User: How does this starting antibody Fv sit on its target, bovine oocyte-expressed protein homolog?

Target: MVDNAGDYEARGDRLLGFPLPSPRVRIRPWWFPAQELRNPLVFFLEAWLADLIFGPDRALVPEMEWMSQALLMVDAVDAGNLVEVTVFARPAVQRQVKSVLLSQASVHREQRARAEKMEQLEEFLKAQAPGPQVPQHPVA

Starting design: VH: QVQLVQSGAEVKKPGASVKVSCKASGYTFTKSYTNWVRQAPGQGLEWMGEILIRFGAAYYDEKFQGRVTMTRDTSISTAYMELSRLRSDDTAVYYCARRSIYTNDGLDYWGQGTTVTVSS VL: DIQMTQSPSFLSASVGDRVTITCRASQSISDDLAWYQQKPEKAPKRLIYKASSLQSGVPSRFSGSGSGTEFTLTISSLQPEDFATYYCQQSDSYPYTFGQGTKLEIK

Predicted structure:
């Protein structure tokens, strides 16, 4: 057994939900199923999504790993507009994790797009209002 | 300019242990595996195992289970292989070699080798 | 474990000859095969990866082919510096086994 088991602990009632990250499930048997270590799935997301999906400083990654029974790497790409996501798991789990993360990305992209459209509407309506003359502030 | 530089030759007695180091440069160490391969005099290449650097997780050929430990120190970009309870038939050149996480394409860069001699 | 069997184990050939070395896997390994050249007292050097892709800096006289269980390394026009031992290795599944090697002598 290879472990850092000082913090090792299992909680059955937490296996079914998305609990807050737990340090008690930090070292688990990914080295025990070593065949899953060799051929990871690699894909990319826009960097602005990283904190939304993985939390600040990747704080949610340990819980996501435990819940999915996968290992995850989330690394910034130079130039700063992408993050690289690497998933170590058996192939079916790799595809499921990628699908879930892409779905979360789509939700955030839609929310951002809607927020931008509402902001444009607000700026348009302010420019149409008759009232005190406002200094010119072109919407870019 | 990927480079793997190994520690120097070792002479050991049976029953001792040896720890070979492999210092990596020219690539992102944490996005790789380090493999260990040995070659007894006049013999072919024998795969011993590999370590996934980011997590320090290793797979060992069963031939070496219980005697081999692969570790790394990411702060100095160095991988280690330790072989314990040495026997005379462990006399070999020990190589480290890199494998990328992005492809399943074998061992693209090799260290220079470390000769380990086990004699009474 | 996947057994990798090379043939021939020993080969003697003249400069300019076309040389073919084969490697057979005991079960399908798709194209997860690499070829290495090792000169005396030197580390191995990868020549071919993924069965047929030529490593950068390797002369074009080297080529690889095959998939599944049978693979070949071909040297189209043998040069004096090609004296070496050649190994195949599968990376489809652990352990990443090597073939026993083919010693090529130039004569």

Model: All structures and binding effects here are predicted by computation, not measured in a laboratory. Numbering is sequential along each chain.

Heavy-chain L52 and F55 cover a hydrophobic patch of target L37, L71, M73 and F88. Heavy-chain K31 and R54 form salt bridges with target E84 and D75 respectively, while heavy-chain Y33 hydrogen-bonds to target L37's backbone. Light-chain CDR3 gathers around target R38.

User: The first trial changes heavy-chain E to W at position 50, A to V at 57 and N to G at 104. E50 has no stable contact, A57 touches target L37, and N104 touches target N39. Does affinity improve?

Model: Yes, predicted affinity improves, making this the current lead. W50 rests against target A34 and L37, V57 meets target P29, and G104 makes no lasting contact. Heavy-chain R99 and D105 pick up target N39 and R38 respectively. Tryptophan plausibly covers the helix better, though the mutations share the credit.

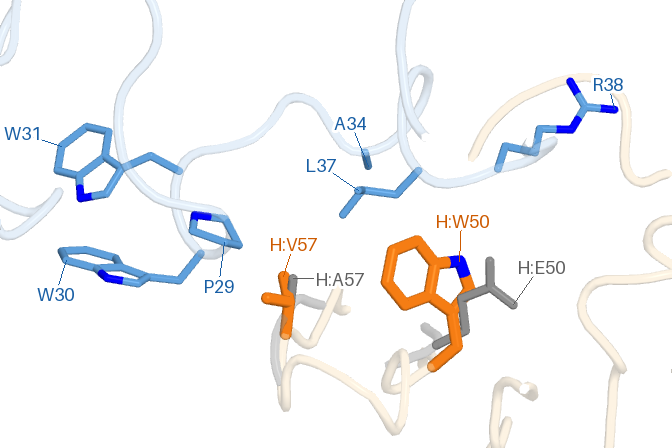
Heavy-chain E to W at 50 and A to V at 57 near target P29, A34 and L37, with old side chains gray, new ones orange and the target blue. Dashes in these pictures mark polar contacts in a single prediction; the text counts only contacts that most of the models share.

User: Next come heavy-chain T to I at position 30 and light-chain S to D at 91. T30 grazes target M73, and S91's backbone bonds to target R38. Is the binder less effective?

Model: Yes, it is predicted to be less effective. D91 keeps that bond, I30 finds no steady partner, and heavy-chain W50 and L52 lose target A34 and L37 respectively. Looser helix packing may be responsible.

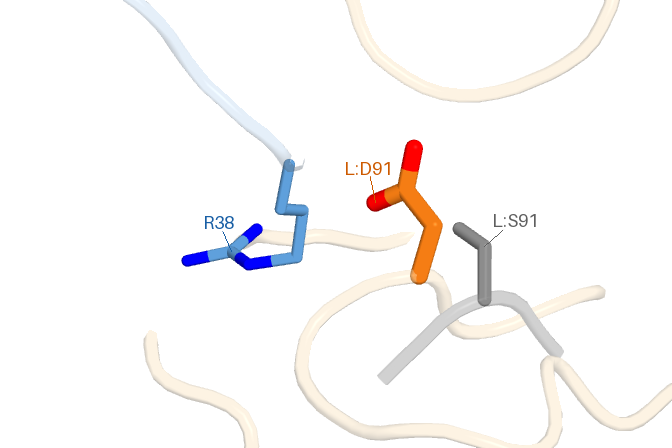
Light-chain S to D at 91 beside target R38.

User: Take those two mutations plus heavy-chain R to K at position 99. R99 hydrogen-bonds to target N39 and R38's backbone. Does binding strengthen?

Model: No, modelled binding is slightly weaker than the current lead's. K99 and D91 preserve the hydrogen bonds, suggesting lysine can substitute, but the same helix contacts disappear.

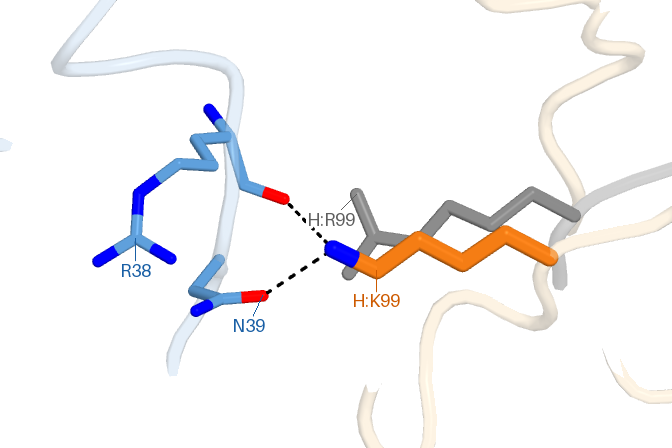
Heavy-chain R to K at 99 beside target R38 and N39.

User: Would I regret ordering heavy-chain Y to I at position 33 with light-chain Y to D at 94? Y33 bonds to the backbone of target L37 and R38, and Y94 touches target A34.

Model: Probably; predicted binding gets far worse. No reliable arrangement emerges. Isoleucine lacks tyrosine's reach and hydroxyl, so losing those backbone bonds is a likely cause.

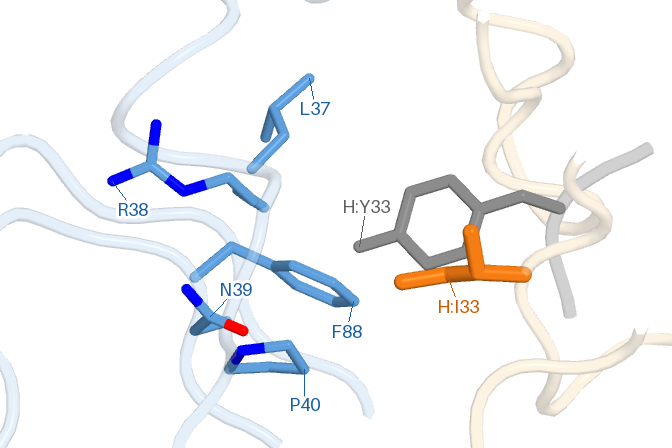
Heavy-chain Y to I at 33 near target L37 and R38.

User: Consider heavy-chain F to I at position 55, with light-chain S to D at 91 and Y to D at 94. F55 covers target L71, M73 and F88; the others meet target R38 and A34. The binding consequence?

Model: Decline, as modelled. The binder shifts, I55 touches target L37 instead, and heavy-chain W50 loses its helix contacts. A salt bridge from D94 to target R38 apparently cannot offset the lost packing.

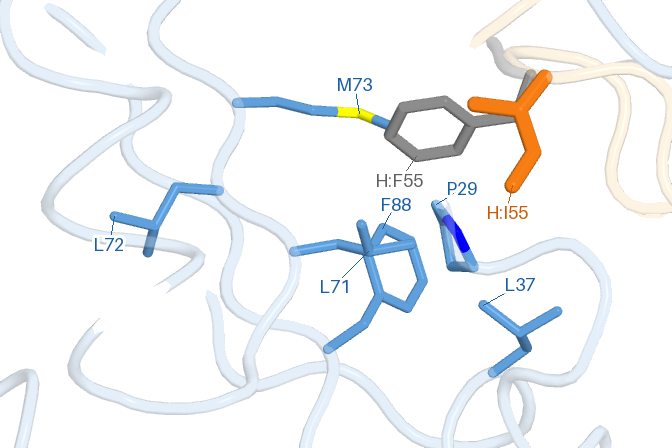
Heavy-chain F to I at 55 near target L37, L71, M73 and F88.

User: Would heavy-chain R to G at position 54 and F to L at 55, with light-chain D to Y at 92, make the binder better? R54 meets target M73 and D75, F55 the hydrophobic patch, and D92's backbone target R38.

Model: Probably not; the prediction looks worse. L55 and Y92 retain those contacts, but glycine cannot pair with target D75, which may explain the drop.

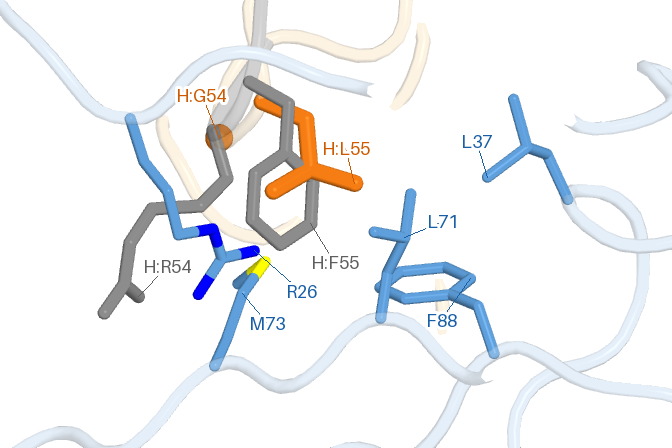
Heavy-chain R to G at 54 and F to L at 55 near target M73 and F88, with the old binder overlaid on the new pose.

User: Suppose heavy-chain W reverts to E at position 50, and V to A at 57. They touch target A34, L37 and P29. Does affinity improve?

Model: No, computed affinity drops. E50 only brushes target R38, A57 meets target W30, and heavy-chain D105 loses its salt bridge to R38. The larger hydrophobic pair seems useful, though neither residue is tested alone.

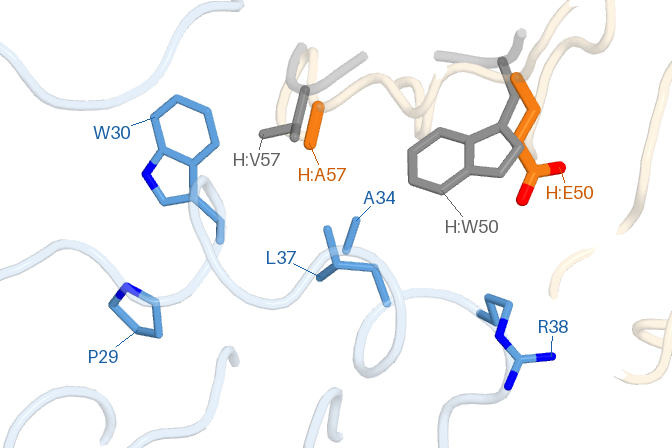
Heavy-chain W to E at 50 and V to A at 57 near target P29, A34 and L37.

User: Now take heavy-chain K to R at position 31, with light-chain S to Y at 91 and Y to D at 96. K31 meets target D75 and E84; S91 bonds to target R38, which Y96 grazes. Is this less effective?

Model: Yes, less effective in the prediction. R31 bridges both acids and D96 pairs with target R38, but heavy-chain D105 and light-chain D32 lose their bridges to R38. The new pairings may not repay those displaced.

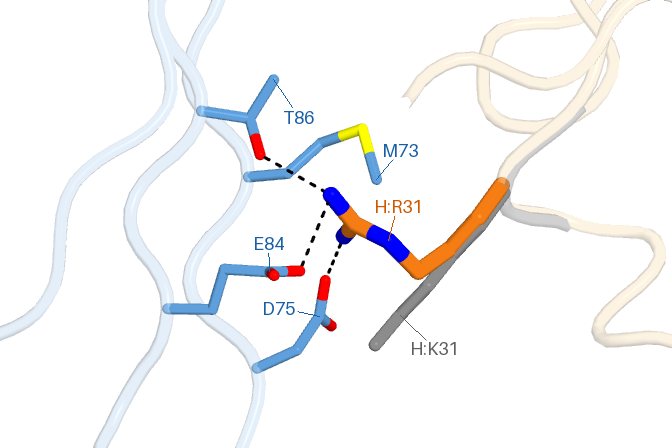
Heavy-chain K to R at 31 near target D75 and E84, with the old binder overlaid on the new pose.

User: Does binding strengthen with just heavy-chain R to G at position 54 and light-chain D to Y at 92? Their partners are target M73, D75 and R38.

Model: No, predicted binding gets much weaker. G54 has no stable contact, and Y92's backbone bonds to target Q35 instead. Losing arginine's salt bridge is again suspect; why leucine at heavy-chain 55 softens the loss is unclear.

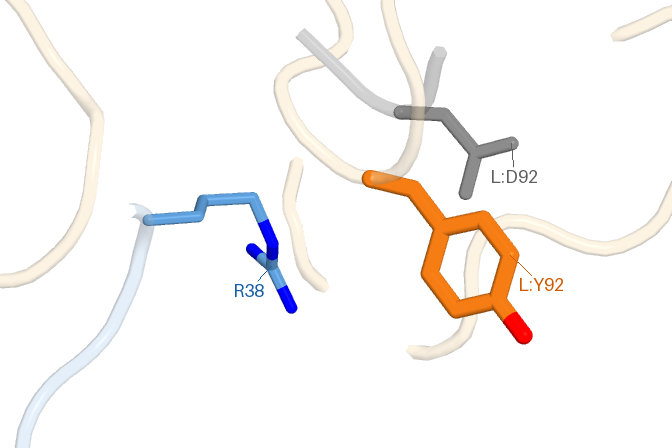
Light-chain D to Y at 92 beside target R38.

User: Would I regret heavy-chain K to H at position 31, V to M at 57 and I to E at 101? K31 meets target D75 and E84, V57 touches target P29, and I101 skims target P40, M73 and T86.

Model: Probably; expected binding is far worse, with no dependable placement. Removing a positive charge and adding a negative one near the target's acids is plausibly unfavorable.

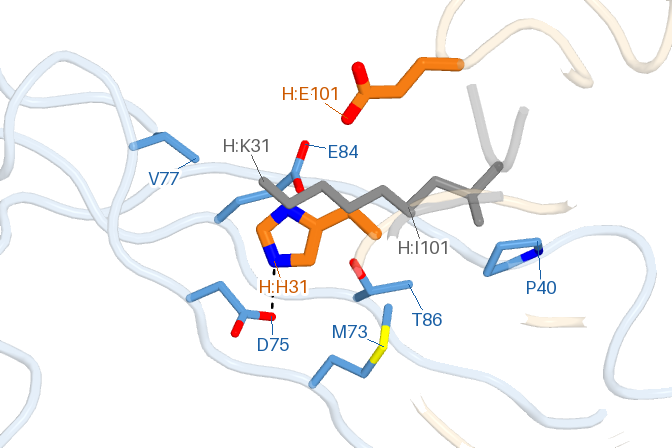
Heavy-chain K to H at 31 and I to E at 101 near target P40, D75 and E84.

User: Give me a verdict on heavy-chain V to F at position 57 with light-chain Y to W at 94, where the old residues touch target P29 and A34.

Model: Unchanged, roughly, in predicted binding, so the current lead stays. F57 reaches target A5, R26, I27, R28 and L71, while W94 spans target A34, Q35 and R38. Losses elsewhere, including light-chain D92's bond to R38, may cancel these gains.

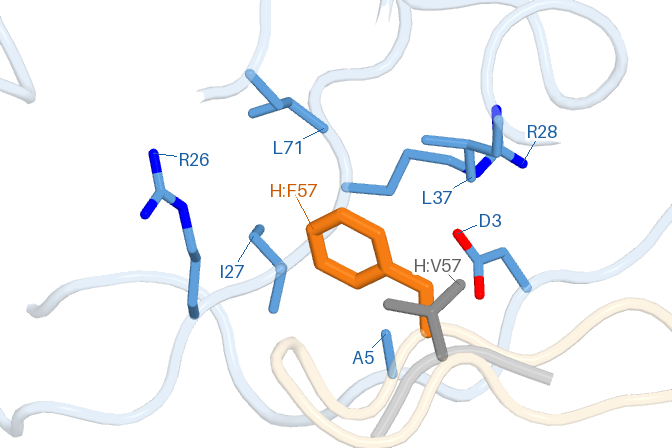
Heavy-chain V to F at 57 near target R26, R28 and L71.

User: Would light-chain S to D at position 91, D to Y at 92 and Y to D at 94 make it better? The first two bond to target R38 through their backbones; Y94 touches target A34.

Model: Probably not; modelled binding looks unchanged, and these mutations are not kept. Both backbone bonds survive. D94 pairs with target R38 as light-chain D32 lets go, perhaps an even trade.

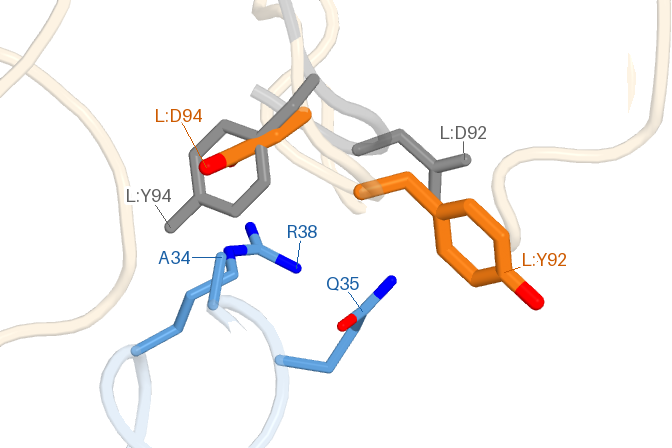
Light-chain D to Y at 92 and Y to D at 94 near target A34 and R38.

User: Does affinity improve with heavy-chain Y to I at position 33, W to E at 50 and F to L at 55? Y33 and W50 hold the helix around target L37, and F55 covers the hydrophobic patch.

Model: No, predicted affinity drops sharply, and the binding geometry is uncertain. Both trials replacing Y33 end this way, suggesting an anchor, although losing W50 may contribute.

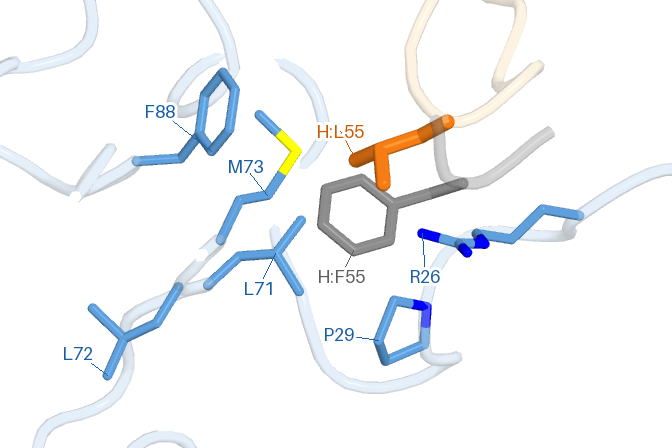
Heavy-chain F to L at 55 near target L71, M73 and F88.

User: Do light-chain S to D at position 93 and Y to D at 94 make it less effective? S93 has no regular partner, and Y94 touches target A34.

Model: No, it is predicted to be slightly more effective and becomes the current lead. D94 forms a salt bridge with target R38, which D93 brushes. The acids probably suit that arginine, though it loses bridges to heavy-chain D105 and light-chain D32.

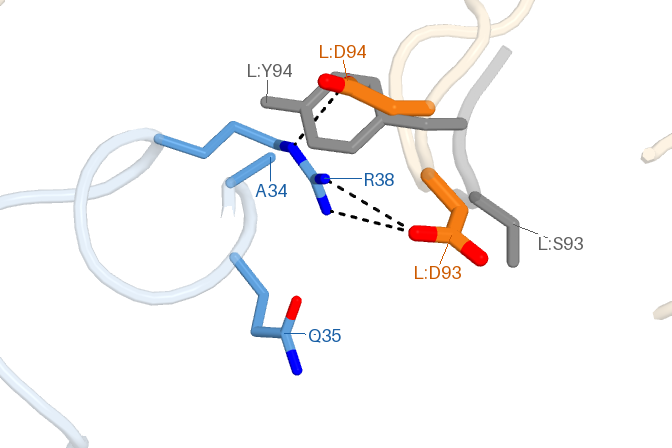
Light-chain S to D at 93 and Y to D at 94 near target A34 and R38.

User: Does binding strengthen with heavy-chain T to I at position 30 and F to M at 55? T30 grazes target M73, and F55 covers target L71, M73 and F88.

Model: Yes, computed binding strengthens slightly, and both are kept. The binder shifts: I30 lies against target P23, R24 and V25, and M55 against target R26, R28, L37, L71 and F88. Since I30 finds no partner in earlier trials, flexible methionine may help permit this fit.

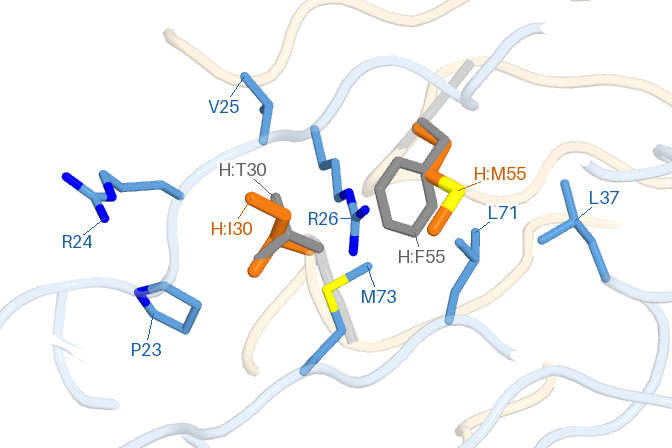
Heavy-chain T to I at 30 and F to M at 55 near target P23, V25 and L71, with the old binder overlaid on the new pose.

User: Which design is best overall, and what does this target want?

Model: The best is this latest lead: VH: QVQLVQSGAEVKKPGASVKVSCKASGYTFIKSYTNWVRQAPGQGLEWMGWILIRMGVAYYDEKFQGRVTMTRDTSISTAYMELSRLRSDDTAVYYCARRSIYTGDGLDYWGQGTTVTVSS VL: DIQMTQSPSFLSASVGDRVTITCRASQSISDDLAWYQQKPEKAPKRLIYKASSLQSGVPSRFSGSGSGTEFTLTISSLQPEDFATYYCQQSDDDPYTFGQGTKLEIK

It carries heavy-chain I30, W50, M55, V57 and G104 with light-chain D93 and D94. It is predicted to bind far better than the start, with a confidently modelled interface.

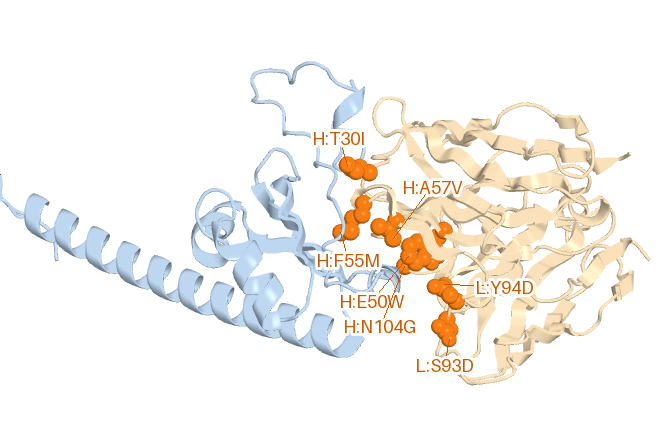
The final complex, with the target pale blue, the binder pale orange and mutated side chains as orange spheres.

The predictions favor heavy-chain tyrosine at 33 and tryptophan at 50 against target L37 and R38, with hydrophobic side chains at heavy-chain 30, 52, 55 and 57 covering the neighboring patch and loop. They also favor matched charges: heavy-chain K31 and R54 facing target E84 and D75, and light-chain aspartates at 93 and 94 near target R38.

They disfavor combinations that remove heavy-chain Y33 or R54, or put an acid at heavy-chain 101. Extra bulk or more acids around target R38 need not help, since new contacts often displace existing ones.